A phenylalanine on a surface loop, flanked by an aspartate and a serine, offers a broad nonpolar face on our target, a glycoside hydrolase from Mycobacteriales. Our candidate partner is a 66-residue minibinder. Every structure and binding outcome here is a computed prediction, with no measured affinity behind it.

The target: MVVPPTGPVTPNPGGTPPTSSGPVLLWETNFTDIAEAMQAWSTQTGRWGQSAGENQFYTPDFSNVSIDANGHLVIEVRRETAPDGAPAPHNYTSARVVTYGKQSVEPPVRIVARLQMPYTQGTLPAFWMVGLEPGHEFDWPRQGEIDIVEYPGFRDDEGRTKWTGNIHGPAAADNTVDVKLHTVGADLGVDLSAGFHDYGIDWYPDRIIWHVDGVETGRVTKAQYEALGGDWTPFSGAWSHYLILNTAVGNPWTGDPDSASQFPQAMRVDWVRVYSLAGVG

The starting binder: MKFEEILKKMAEKGLKTAEEYIKFLEENLDKKFTEKSKLYMAWFVENFQQMNPKVFKWFLEKLLKL

That phenylalanine is the target's F62. The binder's third helix faces it and the nearby target residues I34 and M38, while its fourth follows the target loop around P60 and D61. Mutations always refer to the binder, and each mutant is built from the incumbent, the best design so far.

With L39G and Y40Q, how would the binder fare? Far worse, the prediction says, with no reliable placement on the target. Binder L39 originally rests on target I34, while Y40 covers target I34, F62 and S66 and hydrogen-bonds to the backbone of I67. Glycine removes a nonpolar side chain and favors helices poorly, a plausible cause, though neither mutation is tested alone.

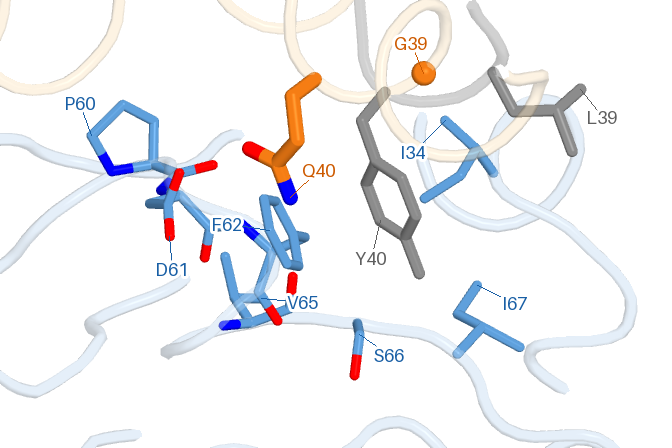
L39G and Y40Q overlaid on the earlier pose near target I34 and F62, with old side chains gray, new ones orange and target residues blue. These views use one predicted model apiece and draw its polar contacts as dashes; the discussion ignores those that don't recur across predictions.

Should F59Y with L63Y keep, gain or lose binding? Expect a large loss. Binder F59 lies against target P60 and D61, L63 has no lasting contact, and the mutant finds no convincing pose. The extra hydroxyl and bulk may crowd the fourth helix.

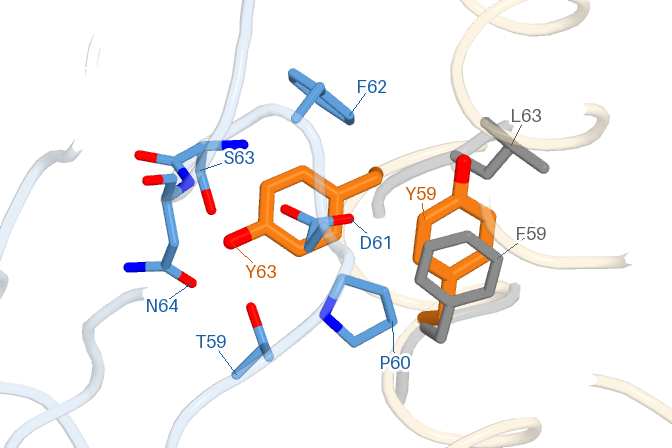
F59Y and L63Y overlaid on the earlier pose beside target P60, D61 and F62.

Would we regret ordering Y40E with V55I? Probably: predicted binding falls steeply, leaving the pose uncertain. Glutamate puts a charge where tyrosine covers target I34 and F62, which seems costlier than enlarging binder V55 against target F57 and P83.

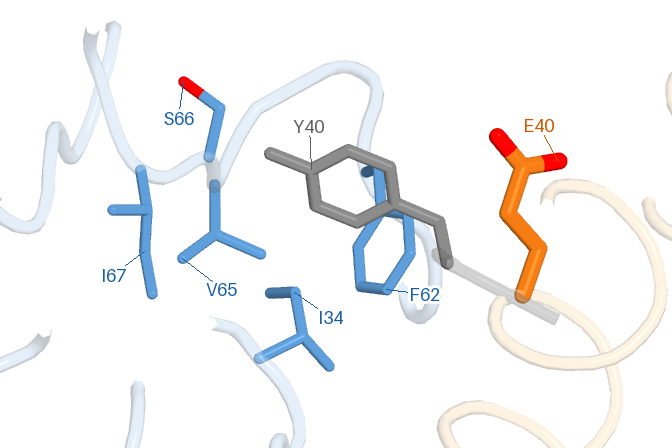
Y40E with target I34, F62 and I67.

Do A42E and E46M improve on the incumbent? No, computed binding declines, and no dependable pose emerges. Binder A42 and E46 both touch target M38, and E46 also hydrogen-bonds to target S42 and forms a salt bridge with K102. Methionine cannot replace those polar links, and the relocated acid presumably fails to compensate.

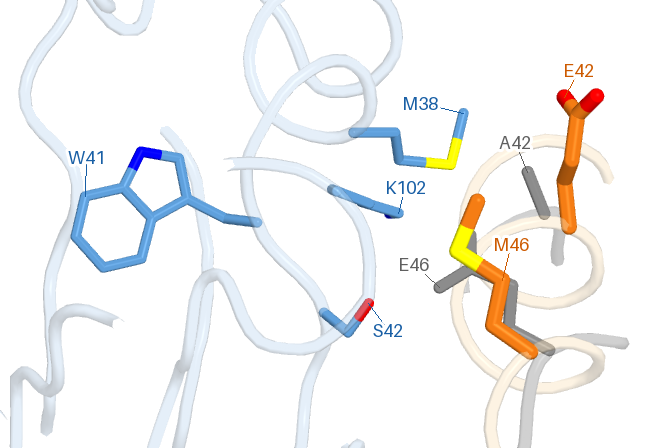
A42E and E46M near target M38, S42 and K102.

Are A42L and N47Y tolerated? No, affinity is predicted to drop. Leucine adds bulk by target M38, while tyrosine replaces a compact amide hydrogen-bonded to target T43 and T45. The ring may fit that polar spot badly, but the model gives no trustworthy arrangement to inspect.

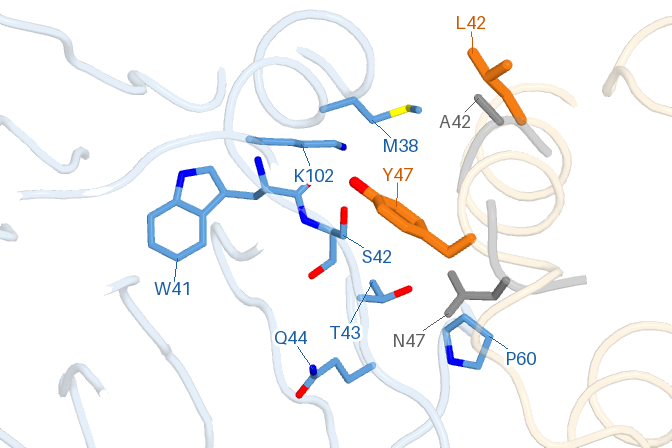
A42L and N47Y overlaid on the earlier pose near target M38, S42 and T43.

Is Y40E with W43F bad news? Yes, modelled binding suffers badly and the pose becomes unreliable. Binder W43 spans target I34, M38, T43 and V65. A smaller ring would probably leave space unfilled, although the accompanying glutamate could explain the loss by itself.

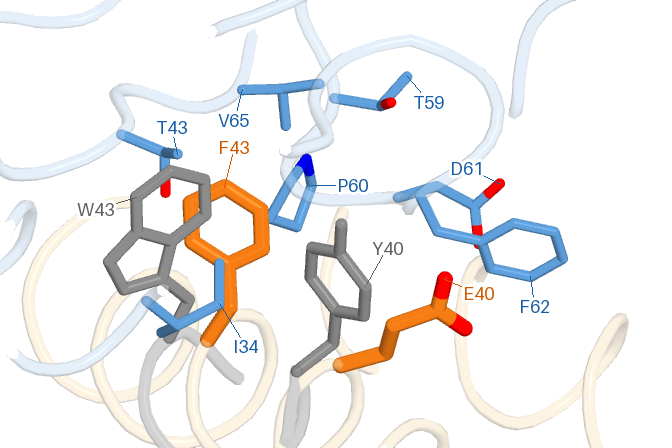
Y40E and W43F overlaid on the earlier pose among target I34, T43, F62 and V65.

Where would N47L with K54L stand? Likely below the incumbent, with no settled pose. Binder K54 only grazes target P83, so suspicion falls on position 47, where leucine cannot hydrogen-bond to target T43 and T45.

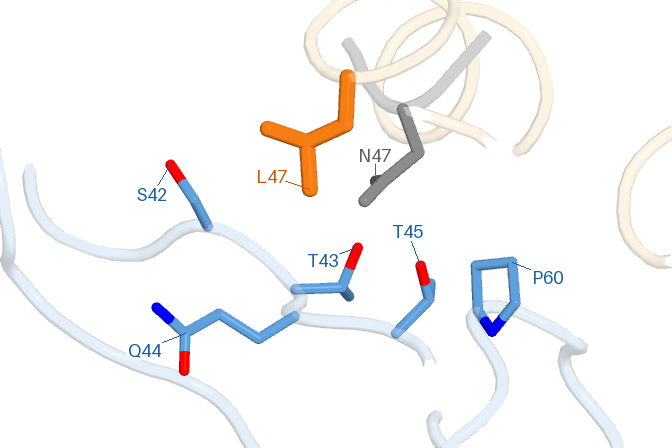
N47L beside target T43 and T45.

What should F44I and F59T do to binding? They bring a predicted gain, and this mutant becomes the incumbent. Binder F44 has no steady contact, but I44 reaches target P60, while binder T59 gives up P60 and keeps D61. Binder W58 adds target T93, and binder L63 meets target F62. Shedding the rings may let the helices settle closer, though the credit belongs to the pair.

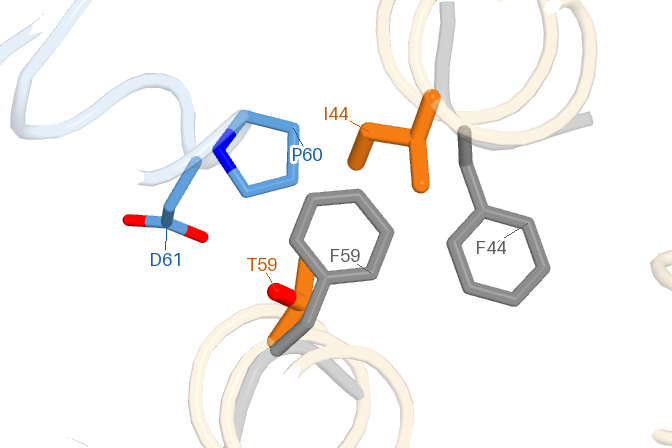
F44I and F59T with target P60 and D61.

Would T59Q with L63K be an order to regret? Very likely, since computed binding is far weaker and no clear pose survives. Binder T59 touches target D61, and binder L63 now leans on target F62. A charged lysine probably suits that aromatic neighbor less well, and the longer glutamine may crowd the loop.

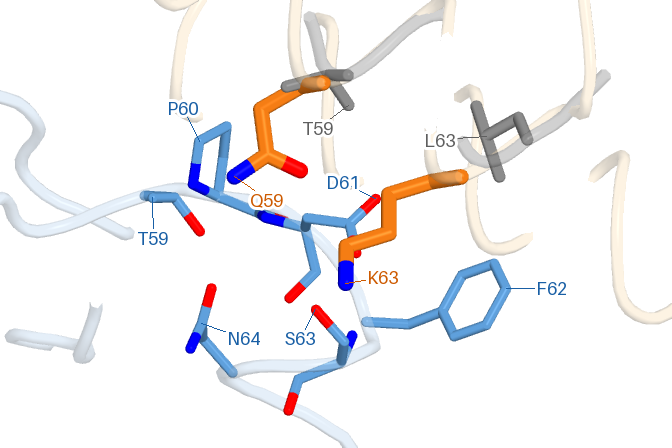
T59Q and L63K overlaid on the earlier pose near target D61 and F62.

Does Y40Q with A42L bind any better? No, it is predicted to be on a par, and the incumbent stays. Binder Q40 keeps target F62 but loses I34 and S66, trading the backbone hydrogen bond at I67 for bonds at P60 and V65. Binder L42 covers target I34, A35 and M38, which alanine hardly reaches, while binder W43 loses M38. Gains and losses seem to cancel. Both mutations appeared in losing pairs on the starting design, which points toward their partners there, L39G and N47Y.

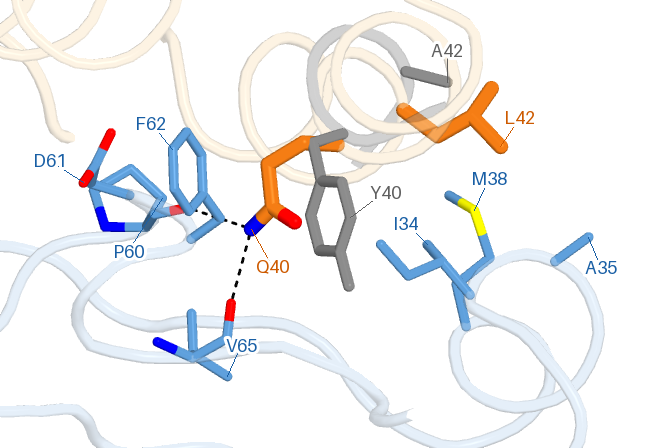
Y40Q and A42L with target I34, A35, M38 and F62.

Can the binder take L7V and S37Q without losing affinity? Yes, predicted affinity even rises greatly, giving us a new incumbent. Neither position, in the first and third helices, holds a target contact before or after. Elsewhere, binder N47 gains hydrogen bonds to target T43 and T45, and binder M51 reaches T45. Binder Y40, W58 and T59 lose target I67, T93 and D61, respectively. These shifts do not clearly explain the gain, which may originate within the binder's own fold.

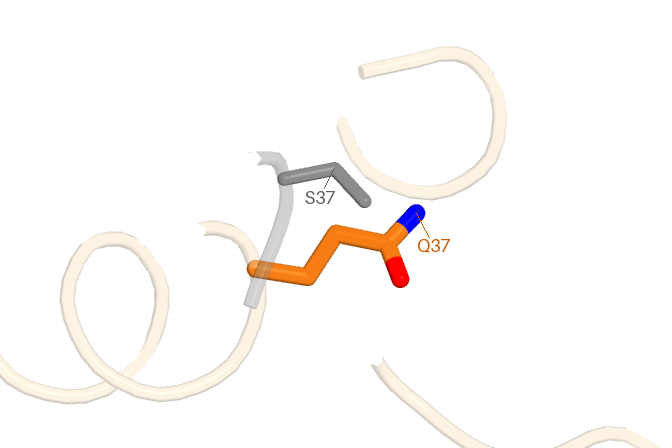
S37Q, with no target residue near enough to draw.

Do Y40L and M51Y spell trouble? Yes, expected binding drops sharply, without a credible pose. Binder Y40 now hydrogen-bonds to the backbone of target V65 while covering I34 and F62, and leucine cannot supply that bond. Tyrosine may also be too rigid where the binder's flexible loop residue M51 lies on target T45 and P60.

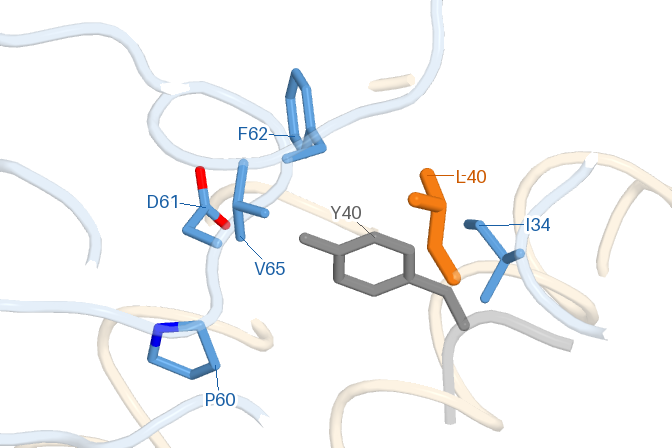
Y40L near target I34, F62 and V65.

How would E46V and N47E compare with the incumbent? Likely far worse, with the placement unresolved. Valine forfeits binder E46's links to target S42 and K102. Glutamate lacks the donor group of binder N47's amide, which bonds to target T43 and T45, backbone included. Disrupting this whole polar patch is the probable cost.

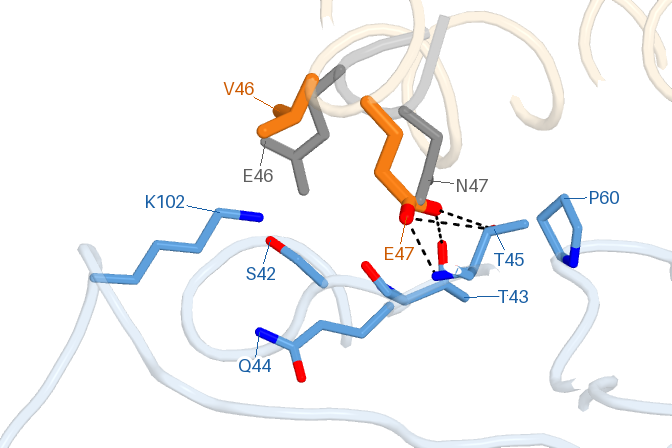
E46V and N47E near target S42, T43, T45 and K102.

Will L39M with Y40W keep, gain or lose binding? The prediction is a large loss. Binder M39 adds target D33 to I34, and binder W40 lies across target I34, F62, V65 and S66 without tyrosine's backbone hydrogen bond. Binder W43 shifts its backbone bond from target W41 to P60, binder I44 leaves P60, and binder E46 loses its bond to target S42. The bulkier pair apparently pushes the helix out of position.

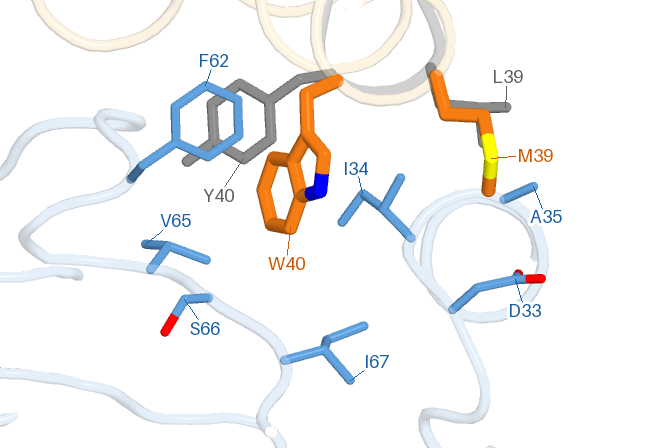
L39M and Y40W with target D33, I34, F62 and V65.

Might we regret V7L with I44F? Probably, as modelled binding weakens. Both restore starting residues: position 7 stays off the target, and binder F44 touches target P60 just as isoleucine does. Binder N47 loses hydrogen bonds to target T43 and T45, M51 leaves T45, and contacts with target I67, T93 and D61 return. Smaller side chains may pack better at one or both positions.

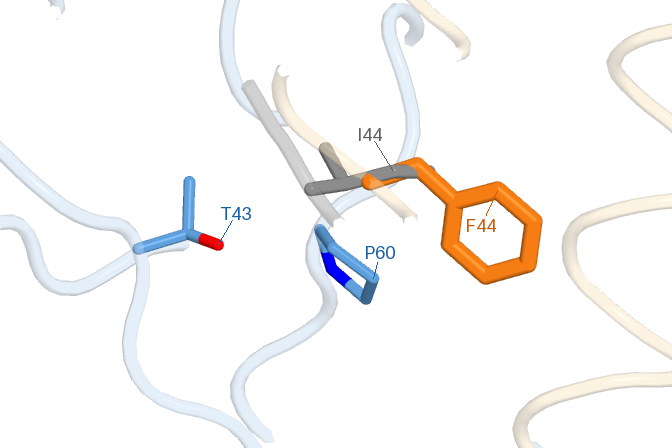
I44F beside target T43 and P60.

Do F3L and I44V improve binding? Yes, by prediction, and this mutant takes over as incumbent. Position 3, in the first helix, remains off the target, and binder V44 keeps target P60. Binder W43 now reaches target L73 and V97 on the strands, and binder Y40 regains the I67 backbone. Binder N47 loses hydrogen bonds to target T43 and T45, and M51 leaves T45. Deeper seating of the tryptophan may outweigh those losses.

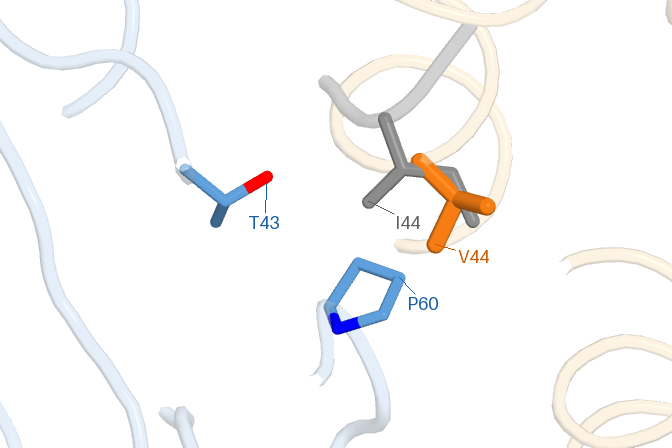
I44V beside target T43 and P60.

That mutant is the best overall, carrying F3L, L7V, S37Q, F44V and F59T. It has a confidently modelled interface and is predicted to bind far better than the start.

The final binder: MKLEEIVKKMAEKGLKTAEEYIKFLEENLDKKFTEKQKLYMAWVVENFQQMNPKVFKWTLEKLLKL

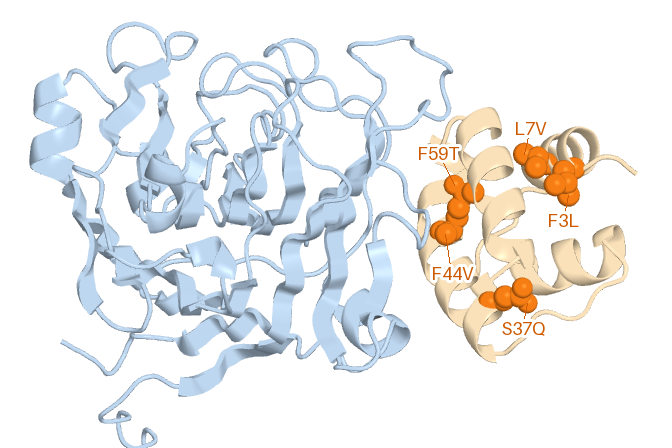
The final complex, with the target pale blue, the binder pale orange and side chains changed from the start as orange spheres.

So what does this target want? The predictions favor a nonpolar center: binder L39 on target I34, binder W43 reaching toward target V65, L73 and V97, and at position 40 a side chain that both covers target F62 and hydrogen-bonds to the nearby backbone. Tyrosine does this, as does glutamine alongside L42. They also favor an acid at binder position 46, facing target S42 and K102, and compact residues at binder positions 44 and 59, against target P60 and D61. In the final model, binder W58 lies along that same loop, and binder K62 forms salt bridges with target D61 and E80, despite the like charge of target R78 nearby.

The computed losses argue against glycine at binder position 39, glutamate, leucine or tryptophan at 40, and tyrosine or lysine at 63. Binder N47 also seems worth keeping, although its hydrogen bonds come and go. Since every mutation arrives with a partner, these preferences remain inferences, and the largest predicted gain comes from positions that make no steady contact with the target.